# Binding a strand-and-loop patch on a NifU-like protein

The site on this NifU-like protein posed a mixed chemical problem. Nonpolar side chains lay beside charged residues and loop backbone, so a binder had to cover greasy surface while accommodating polar groups that would otherwise face water. The starting design was a helical minibinder of 94 residues. All structures and binding outcomes here were computed, and none was measured.

Target sequence: MDMYREALLDHYQNPRNFGELVDADVTIELENSHCGDRVVLFLKFADGFVTEASFEGEGCAIAIAAGSVLTEHIIGKPVTELKDFRLEDLMNLLKVELTVSRAKCAALSVDALQKALAEN

Starting binder: SEEELDRRFEELARQIDEIDDPDARELKEEMKEAFRSIREMLRRGDSEEMAAALQRILSKISGVSDRETKERLSEILSAFVKLLYRLKRLLRRQ

The predicted pose of the binder on its target:
């Protein structure tokens, strides 16, 4: 098993920042009606930065791993940088090639992030 | 704990020192000084001053010409911000 698949599995089995964030400034829930994947993204902002992030999720392993990798990546980042963050960027962080259907699992977290930033 | 946060802040200063880019020498020193002063601003409750100092550092990093150095300094700033707001939460609970 290559190193990147082991890292992906770890993020699925041991998701970082999993759970509700009390006093979140923005909470975004999205669901992929086609496959039933669901993500809830919780963010806090201060001074133009994301200061806290957590997520809850149900669905495929990729959806959970994506939430884990995304939240780990965005804490401490300037909002201006994250407004340009796209699915391609998340897939680069995941370091695996995904089928079109599995890329849609990862896209849910990115879509939640962009919606959260628009509401900030 | 506050002692754990202090150790992590010191680690960030070491990470700045490890960047081998002569053209960034002045910015590296400015960042280390800014990190100390921003933590002091946080303790005093000087929120506007702290926000301005953070934005000034972010702006200076964006002007770095070497891509690898810019990315590394940006990562260190993000780690600093993460620790800074952990410290803020800790101090609010006292």
């Amino acid at each position: 098993m290559d190193m990147y698949r082991e890292a992906l599995l770890d993020h699925y089995q041991n998701p970082r920042n999993f759970g509700e964030l009390v006093d979140a400034d923005v909470t975004i829930e999205l669901e992929n009606s086609h496959c039933g994947d669901r993500v809830v993204l919780f963010l806090k902002f201060a001074d133009g930065f994301v200061t806290e992030a957590s997520f809850e999720g149900e669905g495929c392993a990729i959806a959970i791993a994506a939430g884990s990798v995304l939240t780990e990546h965005i804490i401490g980042k300037p909002v201006t940088e994250l407004k340009d963050f796209r699915l391609e960027d998340l897939m680069n962080l995941l370091k695996v090639e995904l089928t079109v259907s599995r890329a849609k699992c990862a896209a849910l977290s990115v879509d939640a992030l962009q919606k959260a930033l628009a509401e900030n | 704990s506050e002692e754990e946060l202090d150790r992590r802040f010191e680690e960030l200063a070491r990470q700045i020192d490890e960047i081998d880019d002569p053209d960034a020498r002045e910015l590296k020193e400015e960042m280390k000084e800014a990190f100390r002063s921003i933590r002091e601003m946080l303790r005093r409750g000087d929120s506007e001053e702290m926000a301005a100092a953070l934005q000034r550092i972010l702006s200076k990093i964006s002007g770095v010409s070497d891509r690898e150095t810019k990315e590394r300094l940006s990562e260190i700033l993000s780690a600093f911000v993460k620790l800074l707001y952990r410290l803020k939460r800790l101090l609010r609970r006292q």

On binder helix 3, A51, L54 and L58 rested against target D47, F49 and P78, respectively, while Q55 hydrogen-bonded to the D47 backbone. Helix 4 contributed L77, S78, V81 and K82 around target F49, I75 and G76. Further along it, Y85 met target A46, D47 and T51, and R89 paired with target E52.

Each round made substitutions in the template, meaning the best binder up to that point.

## Round 1: L58→Y/V81→I

L58→Y/V81→I was predicted to be severely damaging. Binder L58 had touched target P78, and V81 had sat against target F49 and G76. The variant could not be placed reliably. Both side chains grew, so crowding was plausible, but neither could be blamed individually. The starting design remained the template.

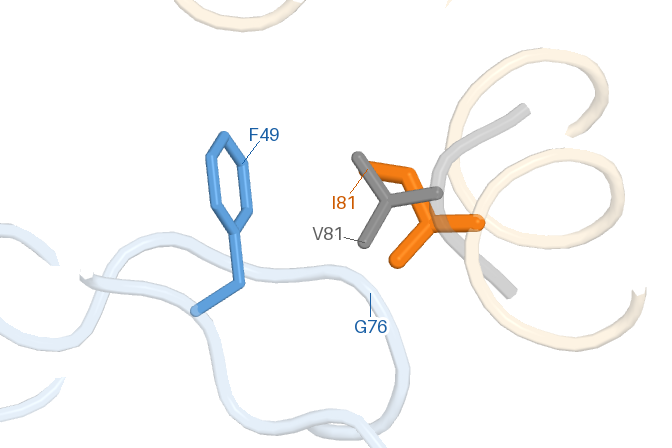
V81→I is shown with the old side chain in gray, the new one in orange, and target F49 and G76 in blue. Only one of the repeated predictions is pictured each time, with dashes for its possible hydrogen bonds; the discussion ignores those that don't recur across predictions.

## Round 2: S78→A

With S78→A, the modelled interface improved. Serine had contacted target G76 and hydrogen-bonded to its backbone. Alanine gave up that bond but lay against both G76 and K77, and binder E75 gained a salt bridge to target K77. A hydroxyl must shed water to bond at an interface, so the new packing and charge pair may have been worth more than the lost bond. This variant became the template.

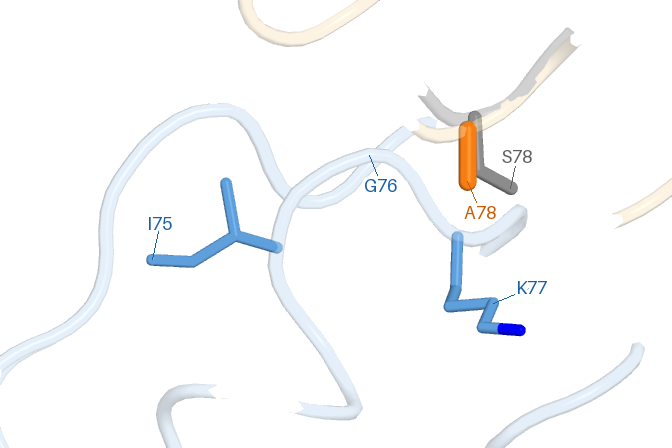
S78→A is shown beside target I75, G76 and K77.

## Round 3: A78→I/K82→R

A78→I/K82→R was predicted to be strongly deleterious and was discarded. In the template, A78 met target G76 and K77, and K82 met target I75. No dependable binding arrangement emerged for the variant. Isoleucine branches close to the backbone and may have fitted poorly against the loop, although arginine could also have contributed.

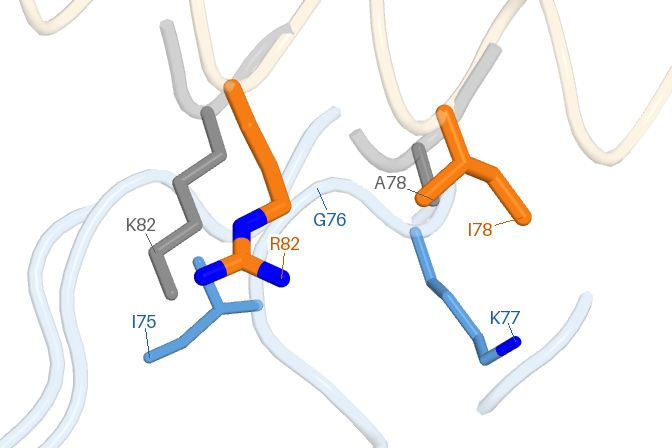
A78→I/K82→R is shown with target I75, G76 and K77.

## Round 4: A51→N/V81→S

After A51→N/V81→S, the modelled interface deteriorated sharply, and the template stood. Binder A51 had touched target D47, and V81 had covered target F49 and G76, but the variant's placement was uncertain. Serine offers an aromatic ring less nonpolar surface than valine does, a possible cost that could not be separated from the effect of asparagine.

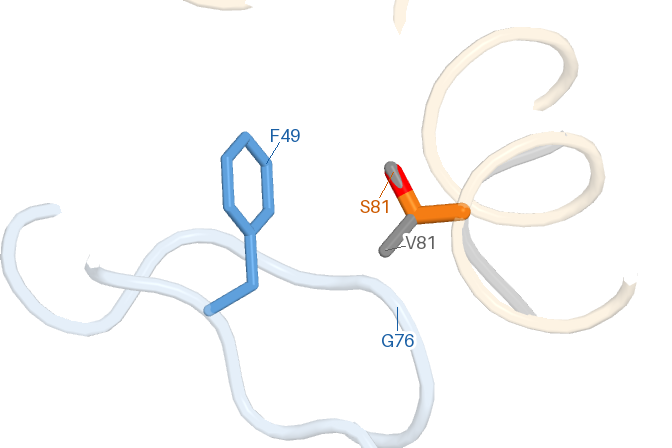
V81→S is shown near target F49 and G76, with the variant superimposed on the earlier design's pose.

## Round 5: E48→K/L83→V

E48→K/L83→V was predicted to be neutral. Neither binder position engaged the target consistently before or after, which probably explained why even a charge reversal mattered little. Binder L77 regained a contact with target F49 seen in the starting design, but this brought no net benefit, and the pair was not kept.

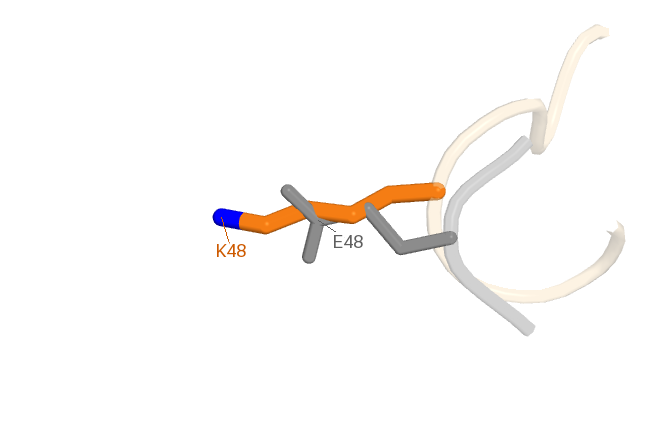
E48→K is shown, with no target residue near enough to draw.

## Round 6: Y85→Q

On its own, Y85→Q was predicted to be highly damaging. The binder's tyrosine had lain against target A46 and T51 and hydrogen-bonded to D47. With glutamine, no convincing complex was obtained. Glutamine can form hydrogen bonds but lacks a broad, rigid ring, which suggested that the ring's packing mattered. The template kept Y85.

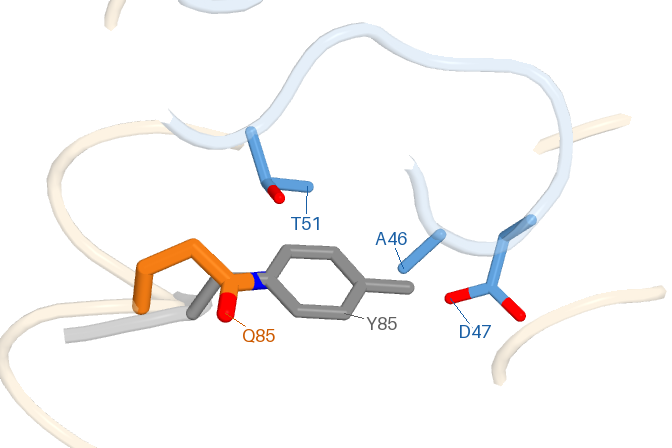
Y85→Q is shown with target A46, D47 and T51.

## Round 7: K82→W

K82→W made the modelled interface deteriorate greatly and was dropped. Both lysine and tryptophan contacted target I75, so the contacts did not explain the loss. A flexible chain with a charged tip may simply have suited this spot better than a bulky indole.

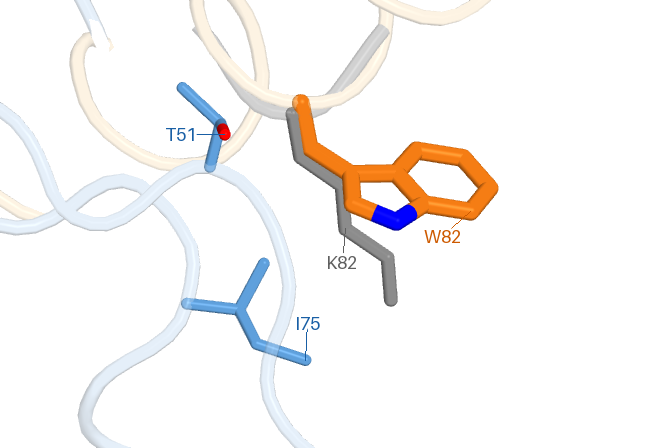
K82→W is shown near target T51 and I75.

## Round 8: V81→R/R89→F

V81→R/R89→F was predicted to be severely deleterious, leaving the template unchanged. Binder V81 had met target F49 and G76, while R89 had formed a salt bridge with target E52. The variant docked differently, with R81 against target F18 and F89 against target R38. Putting charge into a nonpolar contact, removing a charge pair, or both could have disfavored the original site.

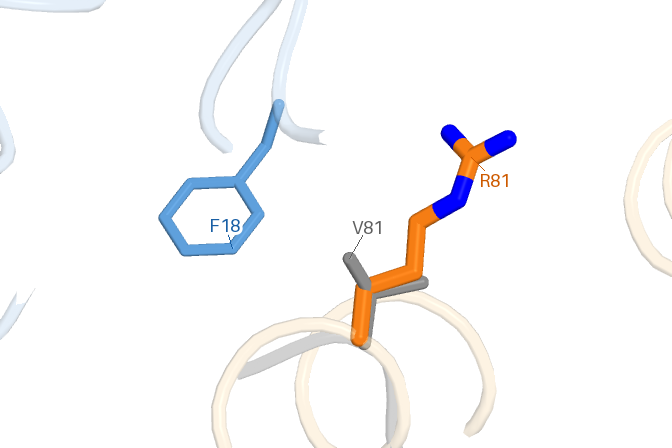
V81→R is shown with target F18, with the old binder superimposed on the new pose.

## Round 9: Y85→F

Y85→F was predicted to be damaging and was not adopted. Phenylalanine preserved the packing against target A46 and T51 but, lacking a hydroxyl, lost the hydrogen bond to D47. The setback was smaller than with glutamine, suggesting that the ring and the hydroxyl each contributed.

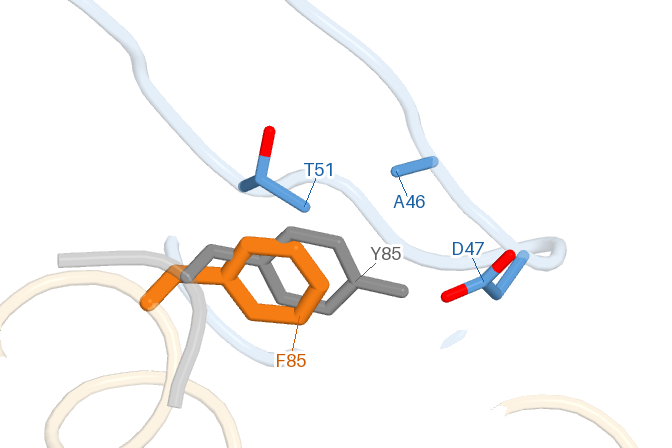
Y85→F is shown beside target A46, D47 and T51.

## Round 10: Q55→Y/A78→L

Under Q55→Y/A78→L, the modelled interface deteriorated steeply, so the template stayed. Binder Q55 had bonded to the backbone of target D47, and A78 had fitted against target G76 and K77. The new complex was too uncertain for its contacts to be read. Loss of the glutamine amide or added nonpolar bulk against either loop might have been responsible.

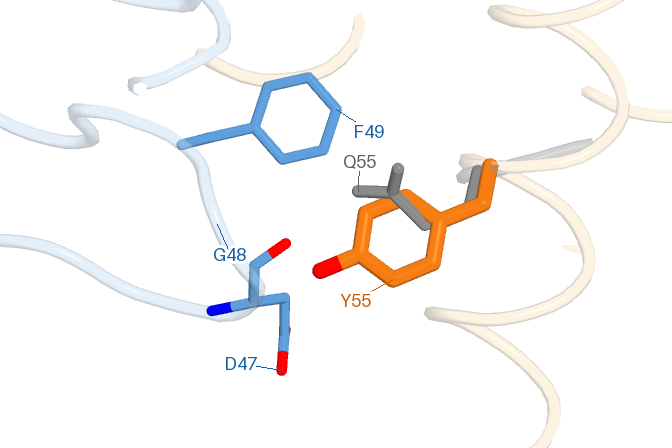
Q55→Y is shown with target D47, G48 and F49, with the variant overlaid on the earlier design's pose.

## Round 11: A51→N/E75→N

A51→N/E75→N was predicted to be deleterious and was set aside. Binder N51 still touched target D47, as alanine had. Binder N75 replaced the salt bridge to target K77 with a hydrogen bond. Weaker electrostatic attraction was a reasonable explanation, though a cost at position 51 could not be excluded.

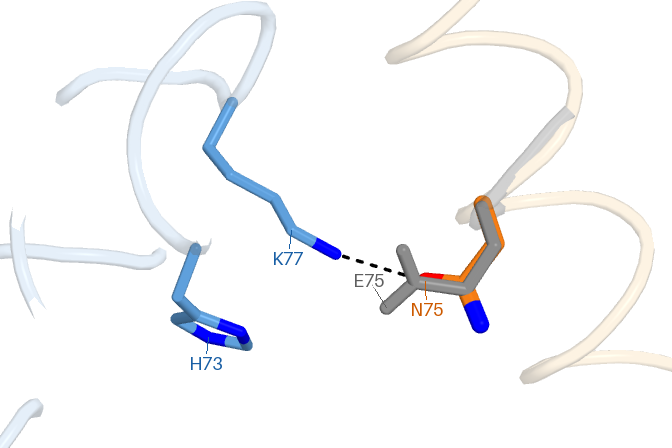
E75→N is shown near target H73 and K77.

## Round 12: E75→Y

With E75→Y alone, the modelled interface deteriorated. The salt bridge to target K77 disappeared, and tyrosine found no lasting contact in its place. This single substitution gave more direct support for the value of a negative charge here, and the template retained E75.

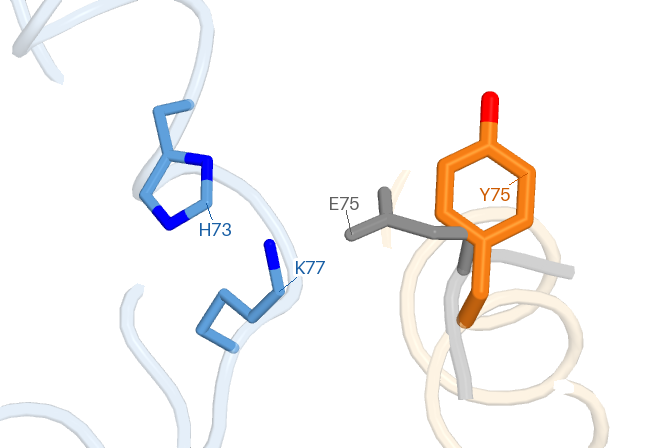
E75→Y is shown with target H73 and K77.

## Round 13: Q55→D/V81→L

Q55→D/V81→L was predicted to be very damaging and was rejected. Without a trustworthy placement, neither the bond from binder position 55 to the target D47 backbone nor the packing of position 81 on target F49 and G76 could be confirmed. Aspartate is shorter than glutamine and might have been repelled by D47, while leucine might have fitted less neatly than valine.

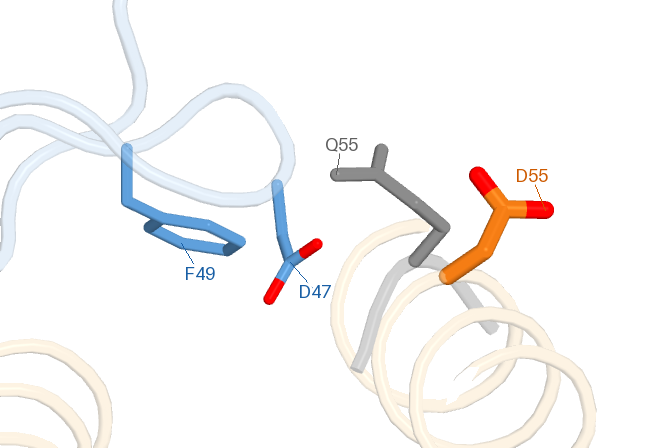
Q55→D is shown near target D47 and F49, with the variant superimposed on the earlier design's pose.

## Round 14: L54→M/A78→Q

L54→M/A78→Q was predicted to be tolerated, with no clear gain, and was not carried forward. Methionine maintained leucine's contact with target F49. Binder Q78 kept alanine's contacts with target G76 and K77, adding hydrogen bonds to K77 and to the backbone of target H73 and I75. Meanwhile, binder E75 lost its salt bridge to K77, perhaps offsetting those bonds. Position 78 could evidently accommodate a longer side chain, at least a flexible, polar one.

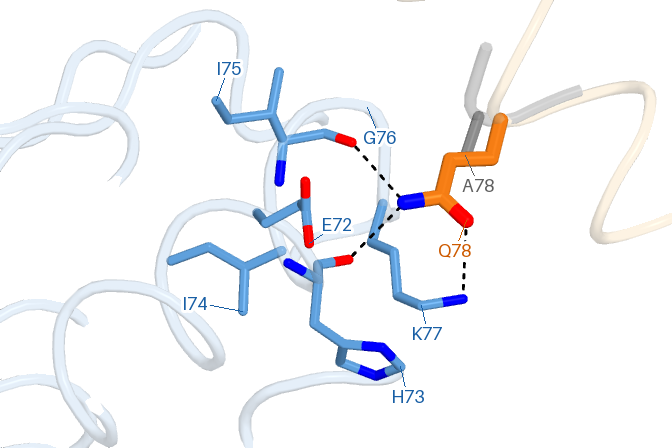
A78→Q is shown beside the target segment from E72 to K77.

## Round 15: L54→V

L54→V was predicted to be deleterious, and leucine stayed. Valine still reached target F49, and binder Q55 also came to rest on that ring, so the contacts alone did not account for the result. Since methionine had been tolerated in round 14, the shorter, beta-branched valine may have covered F49 less well or suited the helix less.

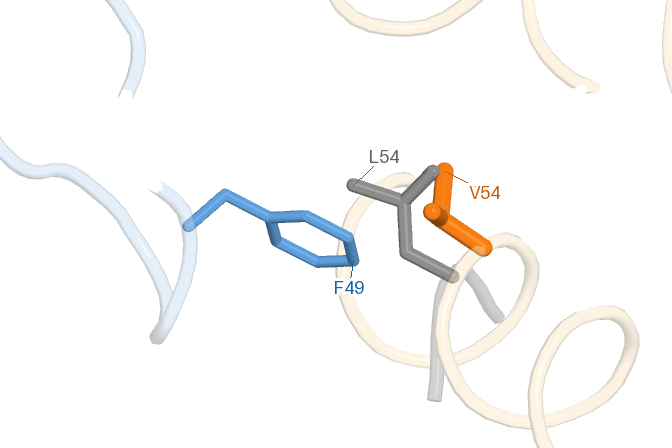
L54→V is shown against target F49.

## Round 16: A51→G/S62→M

A51→G/S62→M was predicted to be beneficial. Alanine had rested on target D47, whereas glycine only grazed it. Binder position 62 made no persistent target contact as either serine or methionine, and binder L77 regained its packing on target F49. Removing a methyl group may have let the helices settle differently, or methionine may have acted within the binder. Neither substitution was tested alone, and the same L77 contact had brought no net gain in round 5. Both substitutions entered the template.

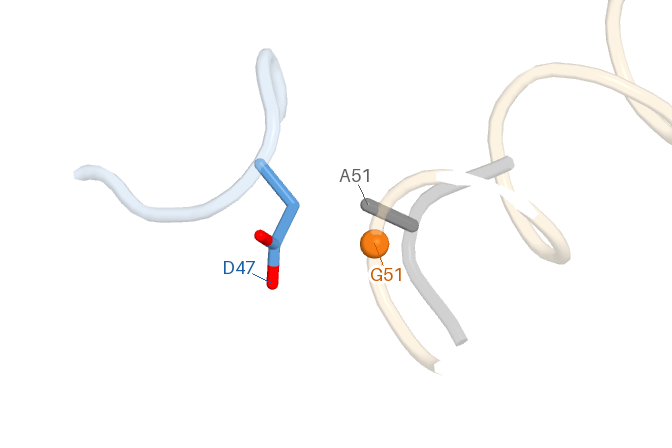
A51→G is shown beside target D47.

## What the predictions favored

The best design came from round 16 and carried A51→G/S62→M/S78→A. Its interface was confidently modelled and was predicted to be far better than the starting one.

Final binder: SEEELDRRFEELARQIDEIDDPDARELKEEMKEAFRSIREMLRRGDSEEMGAALQRILSKIMGVSDRETKERLSEILAAFVKLLYRLKRLLRRQ

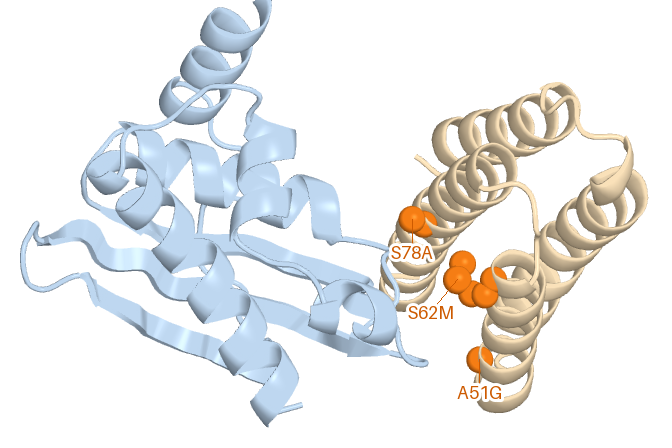
The final complex is shown with the target in pale blue, the binder in pale orange, and side chains that differ from the start as orange spheres.

The predictions favored a nonpolar cluster around target F49, supplied by binder L54, L58, L77 and V81. Position 54 did better with leucine than with valine. Every variant replacing V81 fared much worse, although each carried another substitution. At binder position 85, tyrosine was preferred, with its ring against target A46 and T51 and its hydroxyl bonded to D47.

Around this core, the favored design placed a small A78 against target G76 and K77, a flexible K82 against target I75, and the Q55 amide at the target D47 backbone. Complementary charges joined binder E75 to target K77 and binder R89 to target E52. Binder G51 and M62 were supported only as a pair.

The predictions argued against removing the ring or hydroxyl of binder Y85, neutralizing E75, or putting tryptophan at position 82. More tentatively, because the evidence came from paired substitutions, they discouraged replacing Q55 or V81 and placing a bulky, branched nonpolar side chain at position 78.